# Reading a helical binder against a KH-like domain

The target is a KH-like RNA-binding domain-containing protein from Lagomorpha, and the binder is a designed miniprotein of 64 residues. No laboratory binding data enter this account: structures and effects alike are computed predictions.

Target sequence: AMAMSTLSQQPWWMVPENFDTPMVVYLEEEQEEQIFGHNDAHLRCIEVHSQTLIQLESWFTARGQTRVTIVGPPRARQWLMDMICSVGSPDSCIRTRGRKMLQRVQSRPLTEDDLAVPCRVRPDTSC

Starting design: MKPSSYLIRKPKNAIVIRLLERLRELLREGEITIEEVKETIEILRSVFGDDVEEYLEEFLAEIQ

Modelled complex:
């Protein structure tokens, strides 16, 4: 069976380094629902389209925040982090861009072109 | 009660469990081979160590 896992097409989870530097962010319950949907209905779609795995630990902090942990290829992890931070931004322009990124990843798999464009909303010092 | 607010948990096993479920689905669909799954298992052992061994052995028993 010659599927996505041929010798010339290695799945992202076969690269050990993709698990070594998880990205972590804490979300309020409202933000979690906005990004991942009611009862995290969109989680699997987002994972598949971004070639990542995302762990959600609801009520992780005493204030009820969810800890989000992302593993996957570096550009994919960064893209998702940028999207999540943008959706929660206090700046309305940045929030609008974040919502467009969210709609994009929910609609179709991210391409190399999507991942090659740096997000202007997230300076390297914020994460 | 909201039990997650009172617990300190390590999430490594949860990520591995989700990956194993995805591997099971891909096997079922014919998208990957048993050999590719076994290679992934070895990577997970390398990265996560003994914390995940029970889950990995249980999974291997299921797919063989």
């Amino acid at each position: 069976a010659m599927a996505m896992s041929t010798l010339s097409q290695q799945p992202w989870w076969m690269v050990p380094e993709n698990f070594d530097t998880p990205m972590v962010v804490y979300l309020e319950e409202e933000q979690e629902e906005q990004i991942f949907g009611h009862n995290d209905a969109h989680l699997r779609c987002i994972e598949v389209h971004s070639q990542t795995l995302i762990q959600l630990e609801s009520w992780f902090t005493a204030r009820g925040q969810t800890r989000v942990t992302i593993v996957g290829p570096p550009r994919a992890r960064q893209w998702l982090m940028d999207m999540i931070c943008s959706v929660g931004s206090p700046d309305s322009c940045i929030r609008t861009r974040g919502r467009k990124m969210l709609q994009r990843v929910q609609s179709r798999p991210l391409t190399e072109d999507d991942l090659a464009v740096p997000c202007r909303v997230r300076p390297d010092t914020s994460c | 009660m909201k039990p997650s607010s009172y617990l300190i948990r390590k999430p490594k096993n949860a990520i591995v469990i989700r990956l194993l479920e995805r591997l099971r689905e891909l096997l079922r669909e014919g998208e990957i081979t048993i050999e590719e799954v076994k290679e992934t298992i070895e990577i997970l052992r390398s990265v996560f160590g003994d914390d995940v061994e029970e889950y990995l052995e249980e999974f291997l028993a299921e797919i063989q």

The starting design lays two helices across the target. On helix 1, the binder's Leu19, Leu23 and Leu26 reach the target's Trp13, and Leu19 also meets Phe19 and Leu53. Ile15 rests on Leu53, Gln55 and Val71, and its backbone hydrogen-bonds to Gln55. Charged residues flank this greasy strip: Arg18 and Arg22 pair with the target's Glu47, and Glu25 pairs with Arg44, although Arg22 also sits near that like-charged Arg44. On helix 2, Thr40 hydrogen-bonds to Trp13, Ile43 covers Met14 and Pro16, and Leu44, Val47 and Phe48 gather around Phe19.

Each question below compares a design with the parent, meaning the best design so far. A design that improves on the parent replaces it; otherwise the parent stays. Try answering before reading on.

## Helix 1 and the leading loop

Could you give me your best estimate of whether Arg18His strengthens, weakens or preserves binding to the target?

Prediction: Weakens, by this estimate, so the parent stays. In the parent, Arg18 lies against the target's Leu43 and forms a salt bridge with Glu47. The histidine's placement is too uncertain to read new contacts. A likely reason is charge: histidine is shorter and mostly uncharged at neutral pH, so it is a poorer partner for Glu47.

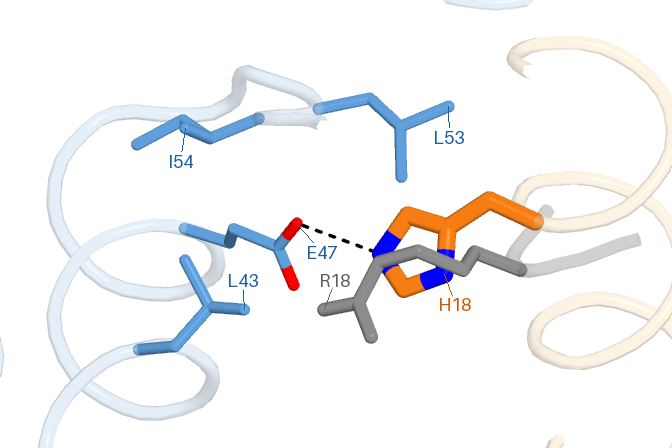
Close-up of Arg18His, with the old side chain in gray, the new one in orange and the target's Leu43, Glu47, Leu53 and Ile54 in blue. Each close-up shows one of several predicted models, with close polar atoms joined by dashes; the discussion ignores those that don't recur across predictions.

Is Ser4Arg a neutral change as far as binding goes?

Prediction: Yes, about neutral, and the parent is kept. Ser4 only grazes the target's Trp59, and the new arginine finds no lasting partner. Elsewhere, the binder's Ile15 gains contact with Phe19, and the Arg18 side chain hydrogen-bonds to the backbone of Ile54. The small effect probably reflects how little position 4 touches in either design.

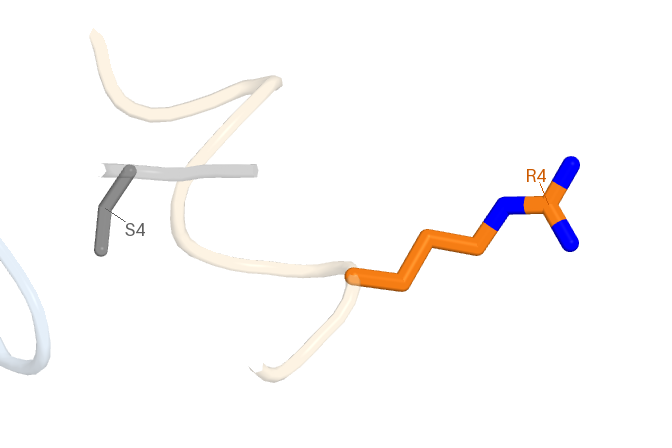
Close-up of Ser4Arg, the old binder laid onto the new pose, with no target residue close enough to be drawn.

Does the Ser4Glu + Ser5Glu + Ile32Val design bind the target more or less avidly than the parent?

Prediction: Less avidly, so nothing carries forward. In the parent, Ser4 and Ser5 lie at the edge of the target's Trp59, while Ile32, in the loop between the helices, brushes the target's Met4. The variant's pose is not settled enough to show what replaces these contacts. Such faint touches do not explain the drop, and the three changes cannot be separated here.

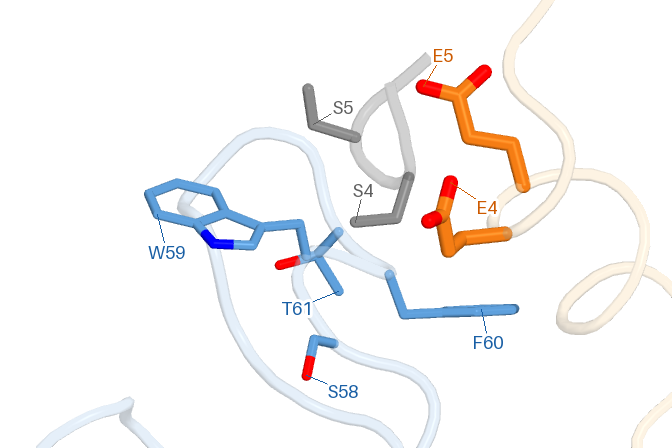
Close-up of Ser4Glu and Ser5Glu, the variant laid onto the earlier design's pose, with the target's Ser58, Trp59, Phe60 and Thr61.

## From the start of helix 1 to helix 2

Does the Pro11Met + Glu31Arg + Val47Leu design still hold onto the target as well as before?

Prediction: No, it is expected to hold on far less well, and the parent stays. Pro11 rests on the target's Glu57, Glu31 lightly meets Met4, and Val47 sits against Pro16 and Phe19. The model gives no dependable placement for the three replacements. The contacts therefore leave the size of the loss unexplained, and no one change can be blamed.

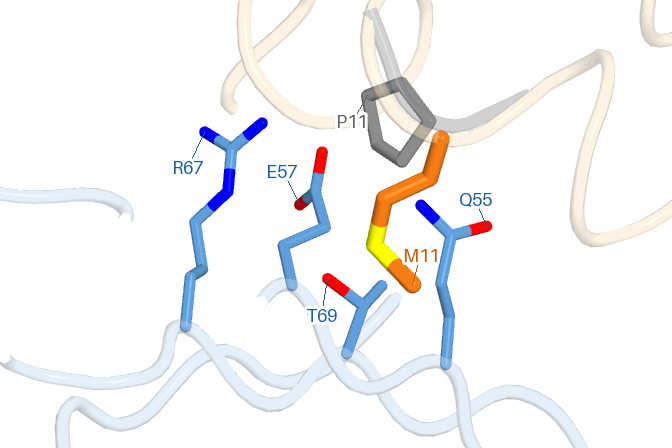
Close-up of Pro11Met, the variant laid onto the earlier design's pose, with the target's Gln55, Glu57, Arg67 and Thr69.

Could you estimate whether Ile32Val, alone this time, strengthens, weakens or preserves binding?

Prediction: Weakens, by this estimate; the parent keeps Ile32. The isoleucine has only a slight contact with the target's Met4, and the valine's contacts cannot be read with confidence. Valine is also hydrophobic, merely smaller, so the contacts give no firm reason for the loss. The result does show that this change alone can lower the prediction in this parent.

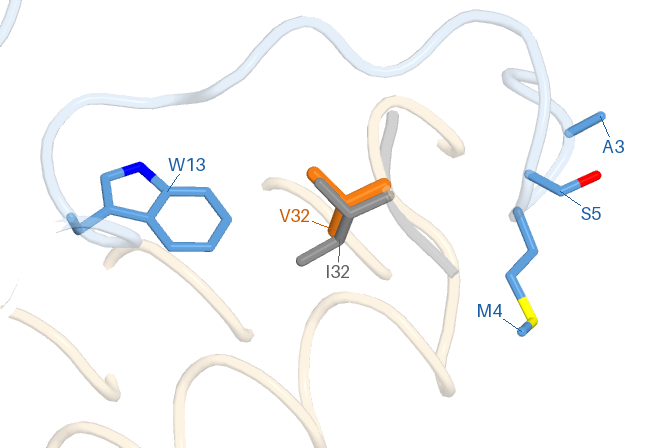
Close-up of Ile32Val, with the target's Ala3, Met4, Ser5 and Trp13.

Is Ser4Gln + Pro11Leu + Leu26Val a neutral change as far as binding goes?

Prediction: No, it is expected to be detrimental, and the parent is unchanged. Ser4 barely meets the target's Trp59, Pro11 lies on Glu57, and Leu26 covers part of Trp13. The new contacts are unresolved. Valine's smaller side chain may cover Trp13 less well, but the trio does not isolate that effect.

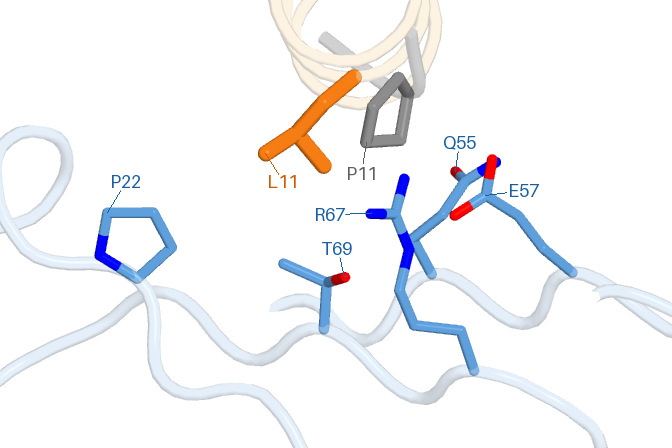
Close-up of Pro11Leu, with the target's Pro22, Gln55, Glu57, Arg67 and Thr69.

May I ask whether the Phe48Leu design binds the target less or more avidly than the parent?

Prediction: Less avidly, so Phe48 stays. This helix 2 residue sets its ring against the target's Phe19. The leucine's position is uncertain, but it is still greasy. What it lacks is the aromatic ring, which may be what suits Phe19.

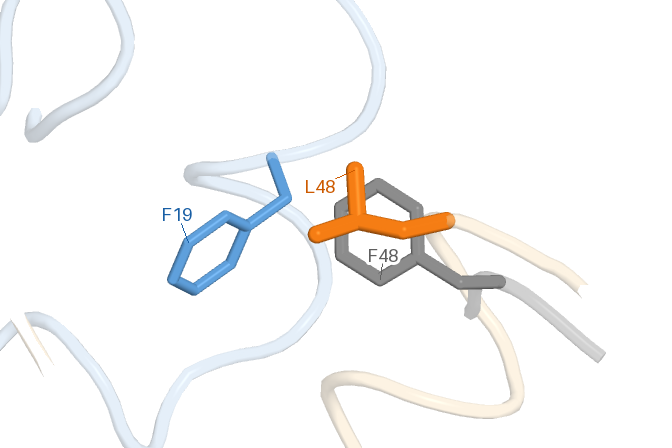
Close-up of Phe48Leu, with the target's Phe19.

## The center of helix 1 and the face of helix 2

Does the Leu19Met design still hold onto the target as well as before?

Prediction: Yes, and even better; Leu19Met joins the parent. Both side chains meet the target's Trp13, Phe19 and Leu53. Around them, the binder's Ile15 gains contact with Phe19 while Leu23 loses Trp13. Methionine is longer and more flexible than leucine, which may help it fit among these large side chains.

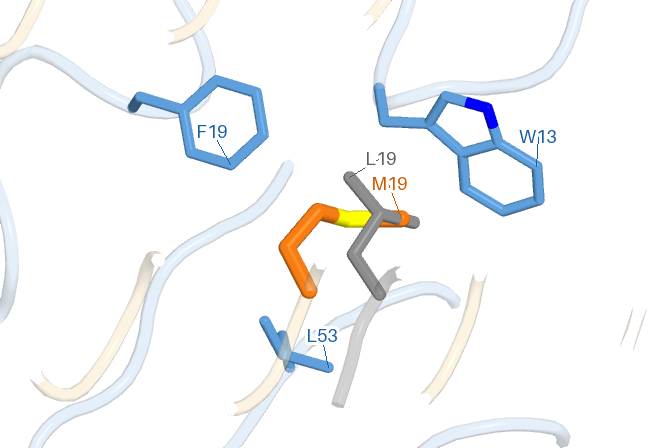
Close-up of Leu19Met, with the target's Trp13, Phe19 and Leu53.

Could you estimate whether Pro11Glu + Ile43Met + Leu44Tyr strengthens, weakens or preserves binding?

Prediction: Strengthens, by this estimate, and all three changes enter the parent. Pro11 had only marginal contact with the target's Glu57 and Arg67. Glu11 forms a salt bridge with Arg67, hydrogen-bonds to Thr69 and also touches Gln55. Met43 keeps the contacts of Ile43 with Met14, Pro16 and Phe19. Tyr44 stays on Phe19, and its side chain adds a hydrogen bond to the backbone of Trp13.

The pose shifts too. The backbone of the binder's Tyr6 now hydrogen-bonds to Arg67, Leu7 reaches Pro22 and Ile8 reaches Phe60, while Ile15 loses Val71 and Glu39 loses Met14. The new polar pairings may help, but the gain belongs to the set.

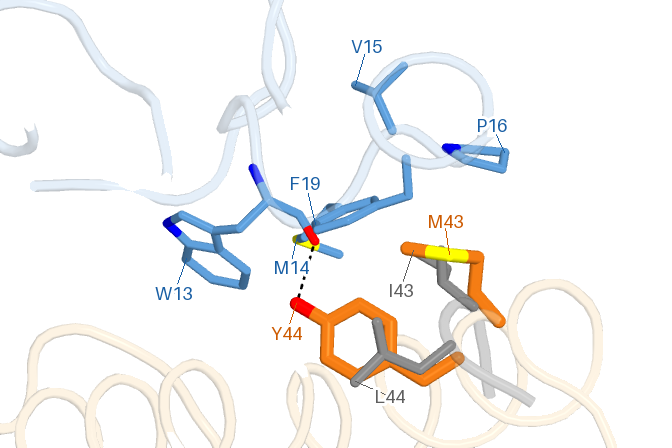
Close-up of Ile43Met and Leu44Tyr, with the target's Trp13, Met14, Val15, Pro16 and Phe19.

## Position 11 beside Arg67 and Thr69

Is Glu11Gln a neutral change as far as binding goes?

Prediction: No, it is expected to be detrimental, so Glu11 remains. Glutamine keeps the hydrogen bond to the target's Thr69 and still touches Arg67, but the salt bridge is gone. The contacts of the binder's Tyr6, Leu7 and Ile8 disappear as well, while Ile15 regains Val71 and Thr40 gains Met14. Since the two side chains are nearly the same size, the missing negative charge is the likeliest cause.

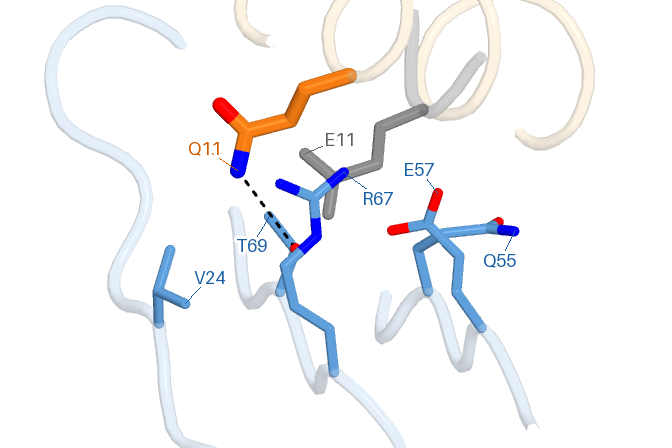
Close-up of Glu11Gln, with the target's Val24, Gln55, Glu57, Arg67 and Thr69.

Does the Glu11Leu + Ile15Val + Tyr44Lys design bind more or less avidly than the parent?

Prediction: Far less avidly, and the parent stands. At stake are Glu11's polar contacts with the target's Arg67 and Thr69, Ile15's cover over Phe19, Leu53 and Gln55, and Tyr44's contacts with Phe19 and the Trp13 backbone. The variant's own contacts are unclear. Leucine cannot replace Glu11's charge, which may contribute, but this trio cannot apportion the loss.

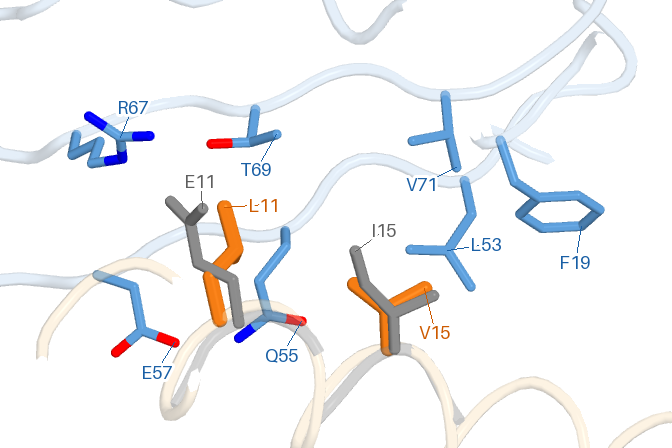
Close-up of Glu11Leu and Ile15Val, the variant laid onto the earlier design's pose, with the target's Phe19, Leu53, Gln55, Glu57, Arg67, Thr69 and Val71.

Does the Glu11Leu design, without the other two changes, still hold onto the target as well as before?

Prediction: No, it is expected to hold on far less well; the parent keeps Glu11. Leu11 still lies against the target's Gln55 and Thr69, but the salt bridge to Arg67 and the hydrogen bond to Thr69 are lost. So are the binder's contacts through Tyr6, Leu7 and Ile8, though Thr40 gains Met14. A greasy side chain probably cannot repay the lost polar pairings.

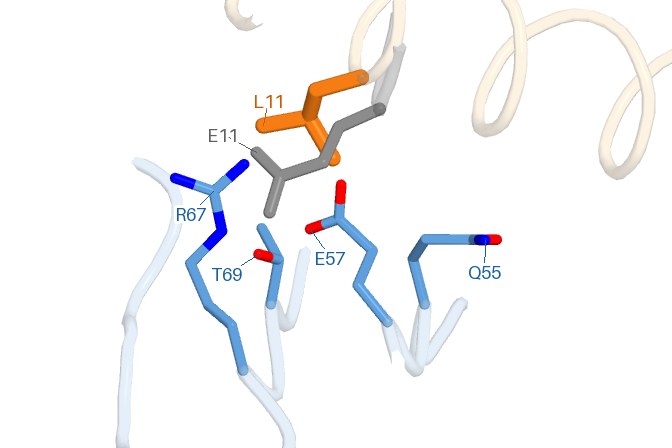
Close-up of Glu11Leu, with the target's Gln55, Glu57, Arg67 and Thr69.

## The tryptophan pocket and the Glu57 edge

Could you estimate whether Met19Phe strengthens, weakens or preserves binding?

Prediction: Weakens, and by a wide margin in this estimate; Met19 stays. In the current parent, Met19 lies among the target's Trp12, Trp13 and Leu53. No reliable contacts can be read for the phenylalanine. It is bulkier and stiffer than methionine, so it may not fit this crowded spot.

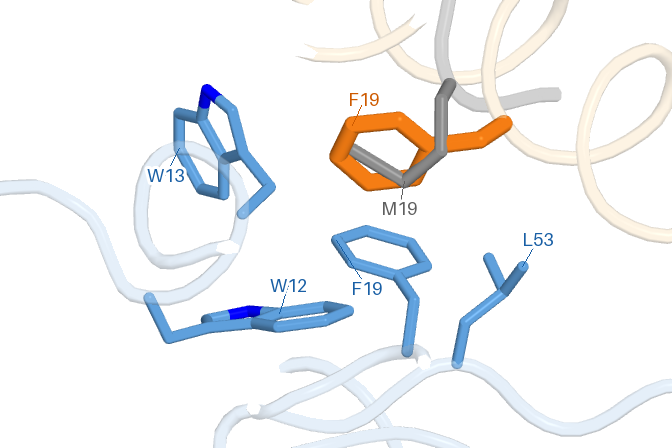
Close-up of Met19Phe, with the target's Trp12, Trp13, Phe19 and Leu53.

Is Lys10Arg a neutral change as far as binding goes?

Prediction: No, it is expected to be beneficial, and Arg10 joins the parent. Both residues form a salt bridge with the target's Glu57, but arginine also rests on Phe60. Elsewhere, the binder's Arg22 gains Leu53 and a side-chain hydrogen bond to the backbone of Thr52, while Val47 loses Phe19. Arginine's larger, flat charged group may let it serve the acid and the aromatic ring together.

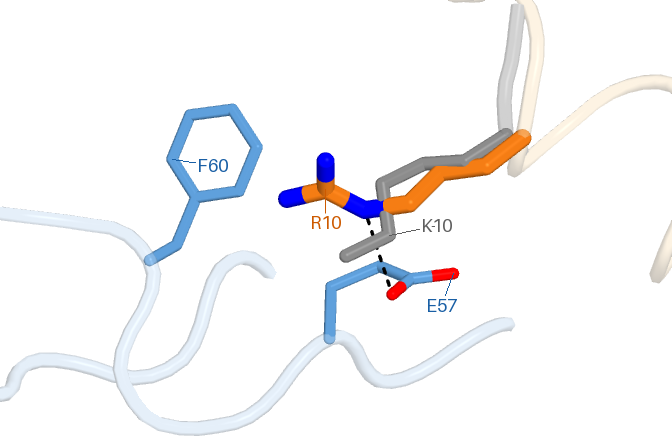
Close-up of Lys10Arg, with the target's Glu57 and Phe60.

## Across both helices

Does the Thr40Ala design bind the target less or more avidly than the parent?

Prediction: Less avidly, so Thr40 is retained. Threonine sits against the target's Trp13; alanine meets Met14 instead. The binder's Arg18 also loses its hydrogen bond to Gln55. Alanine is smaller and has no hydroxyl, so it probably offers Trp13 less.

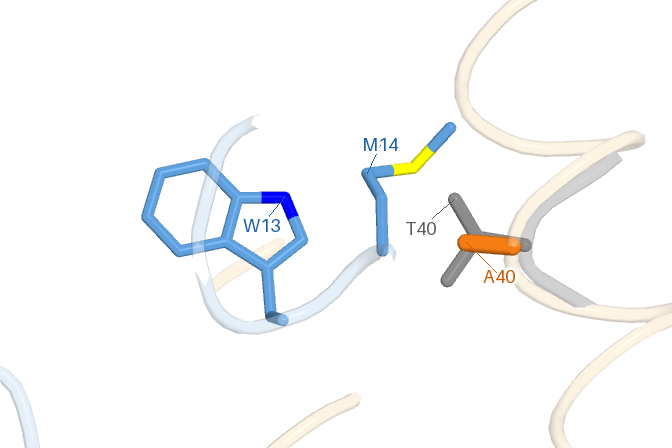
Close-up of Thr40Ala, with the target's Trp13 and Met14.

Does the Tyr6Met + Arg10Tyr + Leu26Met design still hold onto the target as well as before?

Prediction: No, it is expected to hold on far less well, and the parent stays. Tyr10 lacks arginine's charge, so the salt bridge to the target's Glu57 goes, along with the contact to Phe60. The backbone hydrogen bond from position 6 to Arg67 is lost, whereas Met26 still covers Trp13. Ile8 also loses Phe60, Ile15 loses Phe19 and Arg18 loses its bond to Gln55. The missing charge at position 10 is a plausible contributor, but not an isolated one.

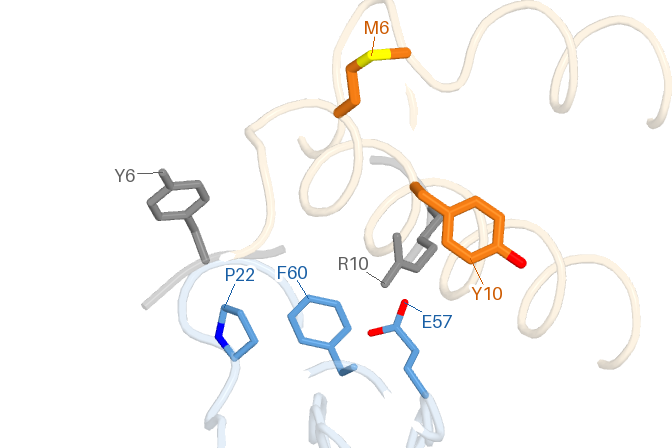
Close-up of Arg10Tyr and Tyr6Met, with the target's Pro22, Glu57 and Phe60.

Could you estimate whether Arg22Gln + Glu25Gln + Glu39Leu strengthens, weakens or preserves binding?

Prediction: Weakens, again by a wide margin in this estimate; the parent is unchanged. Arg22 gives up its salt bridge with the target's Glu47 and its hydrogen bond to the Thr52 backbone, keeping only light contacts. Glu25 gives up its salt bridge with Arg44. Position 39 has a marginal contact with Met14 either way. The binder's Tyr6, Ile8 and Glu11 also lose contacts. Losing two charged pairings probably matters, though their shares remain unknown.

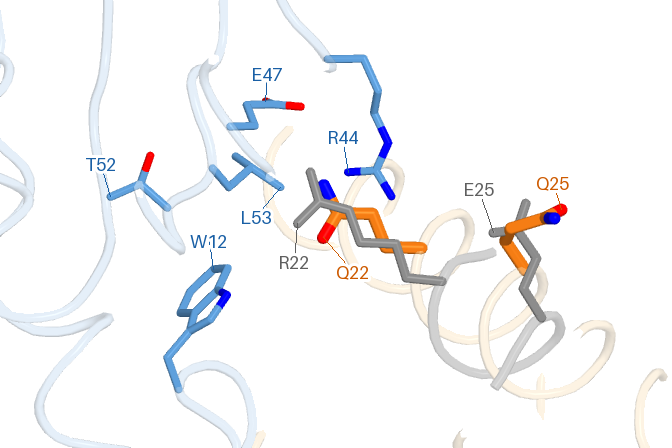
Close-up of Arg22Gln and Glu25Gln, with the target's Trp12, Arg44, Glu47, Thr52 and Leu53.

Is Ile32Val a neutral change as far as binding goes, now that the parent is different?

Prediction: Yes, about neutral, and the parent keeps Ile32. Here both isoleucine and valine rest on the target's Trp13. That shared greasy contact may be why the swap costs little. The same change was predicted to weaken the starting design, so its effect depends on the surrounding design.

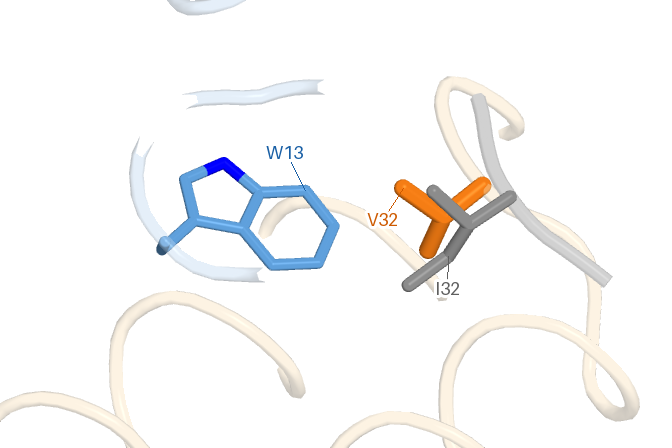
Close-up of Ile32Val, with the target's Trp13.

## The resulting interface and what it asks for

The overall best is the parent carrying Leu19Met, Pro11Glu, Ile43Met, Leu44Tyr and Lys10Arg. It is predicted to bind far better than the starting design.

Final design: MKPSSYLIRREKNAIVIRMLERLRELLREGEITIEEVKETIEMYRSVFGDDVEEYLEEFLAEIQ

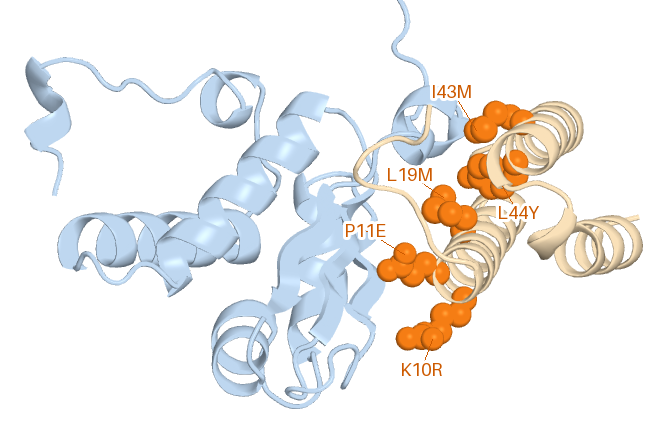
The whole final complex, with the target in pale blue, the binder in pale orange and the side chains that differ from the start as orange spheres.

The predictions favor a binder that combines a greasy center with well-matched charges at its edges. At the center, position 19 faces the target's tryptophans and Leu53, and methionine is favored there over both leucine and phenylalanine. Leu23 and Leu26 support it against Trp13. On helix 2, phenylalanine is favored over leucine at position 48, beside Phe19, and threonine over alanine at position 40, beside Trp13. Met43 and Tyr44 belong to the best design, but they arrived together with Glu11, so their separate worth is unknown.

At the edges, position 11 calls for a negative charge facing the target's Arg67: glutamine is predicted to be worse and leucine far worse. Position 10 calls for a positive charge facing Glu57, with arginine favored over lysine. Arginine is favored over histidine at position 18, near Glu47. Arg22 and Glu25 pair with Glu47 and Arg44, and keeping both looks prudent, though they were neutralized only together and alongside a change at position 39.

The predictions advise against trading these charges for neutral or greasy side chains, putting a stiff ring at position 19, or trimming the side chains at positions 40 and 48. Position 4 tolerates arginine, while position 32 accepts valine in one setting and not in another. Such peripheral sites are best judged afresh in each new parent.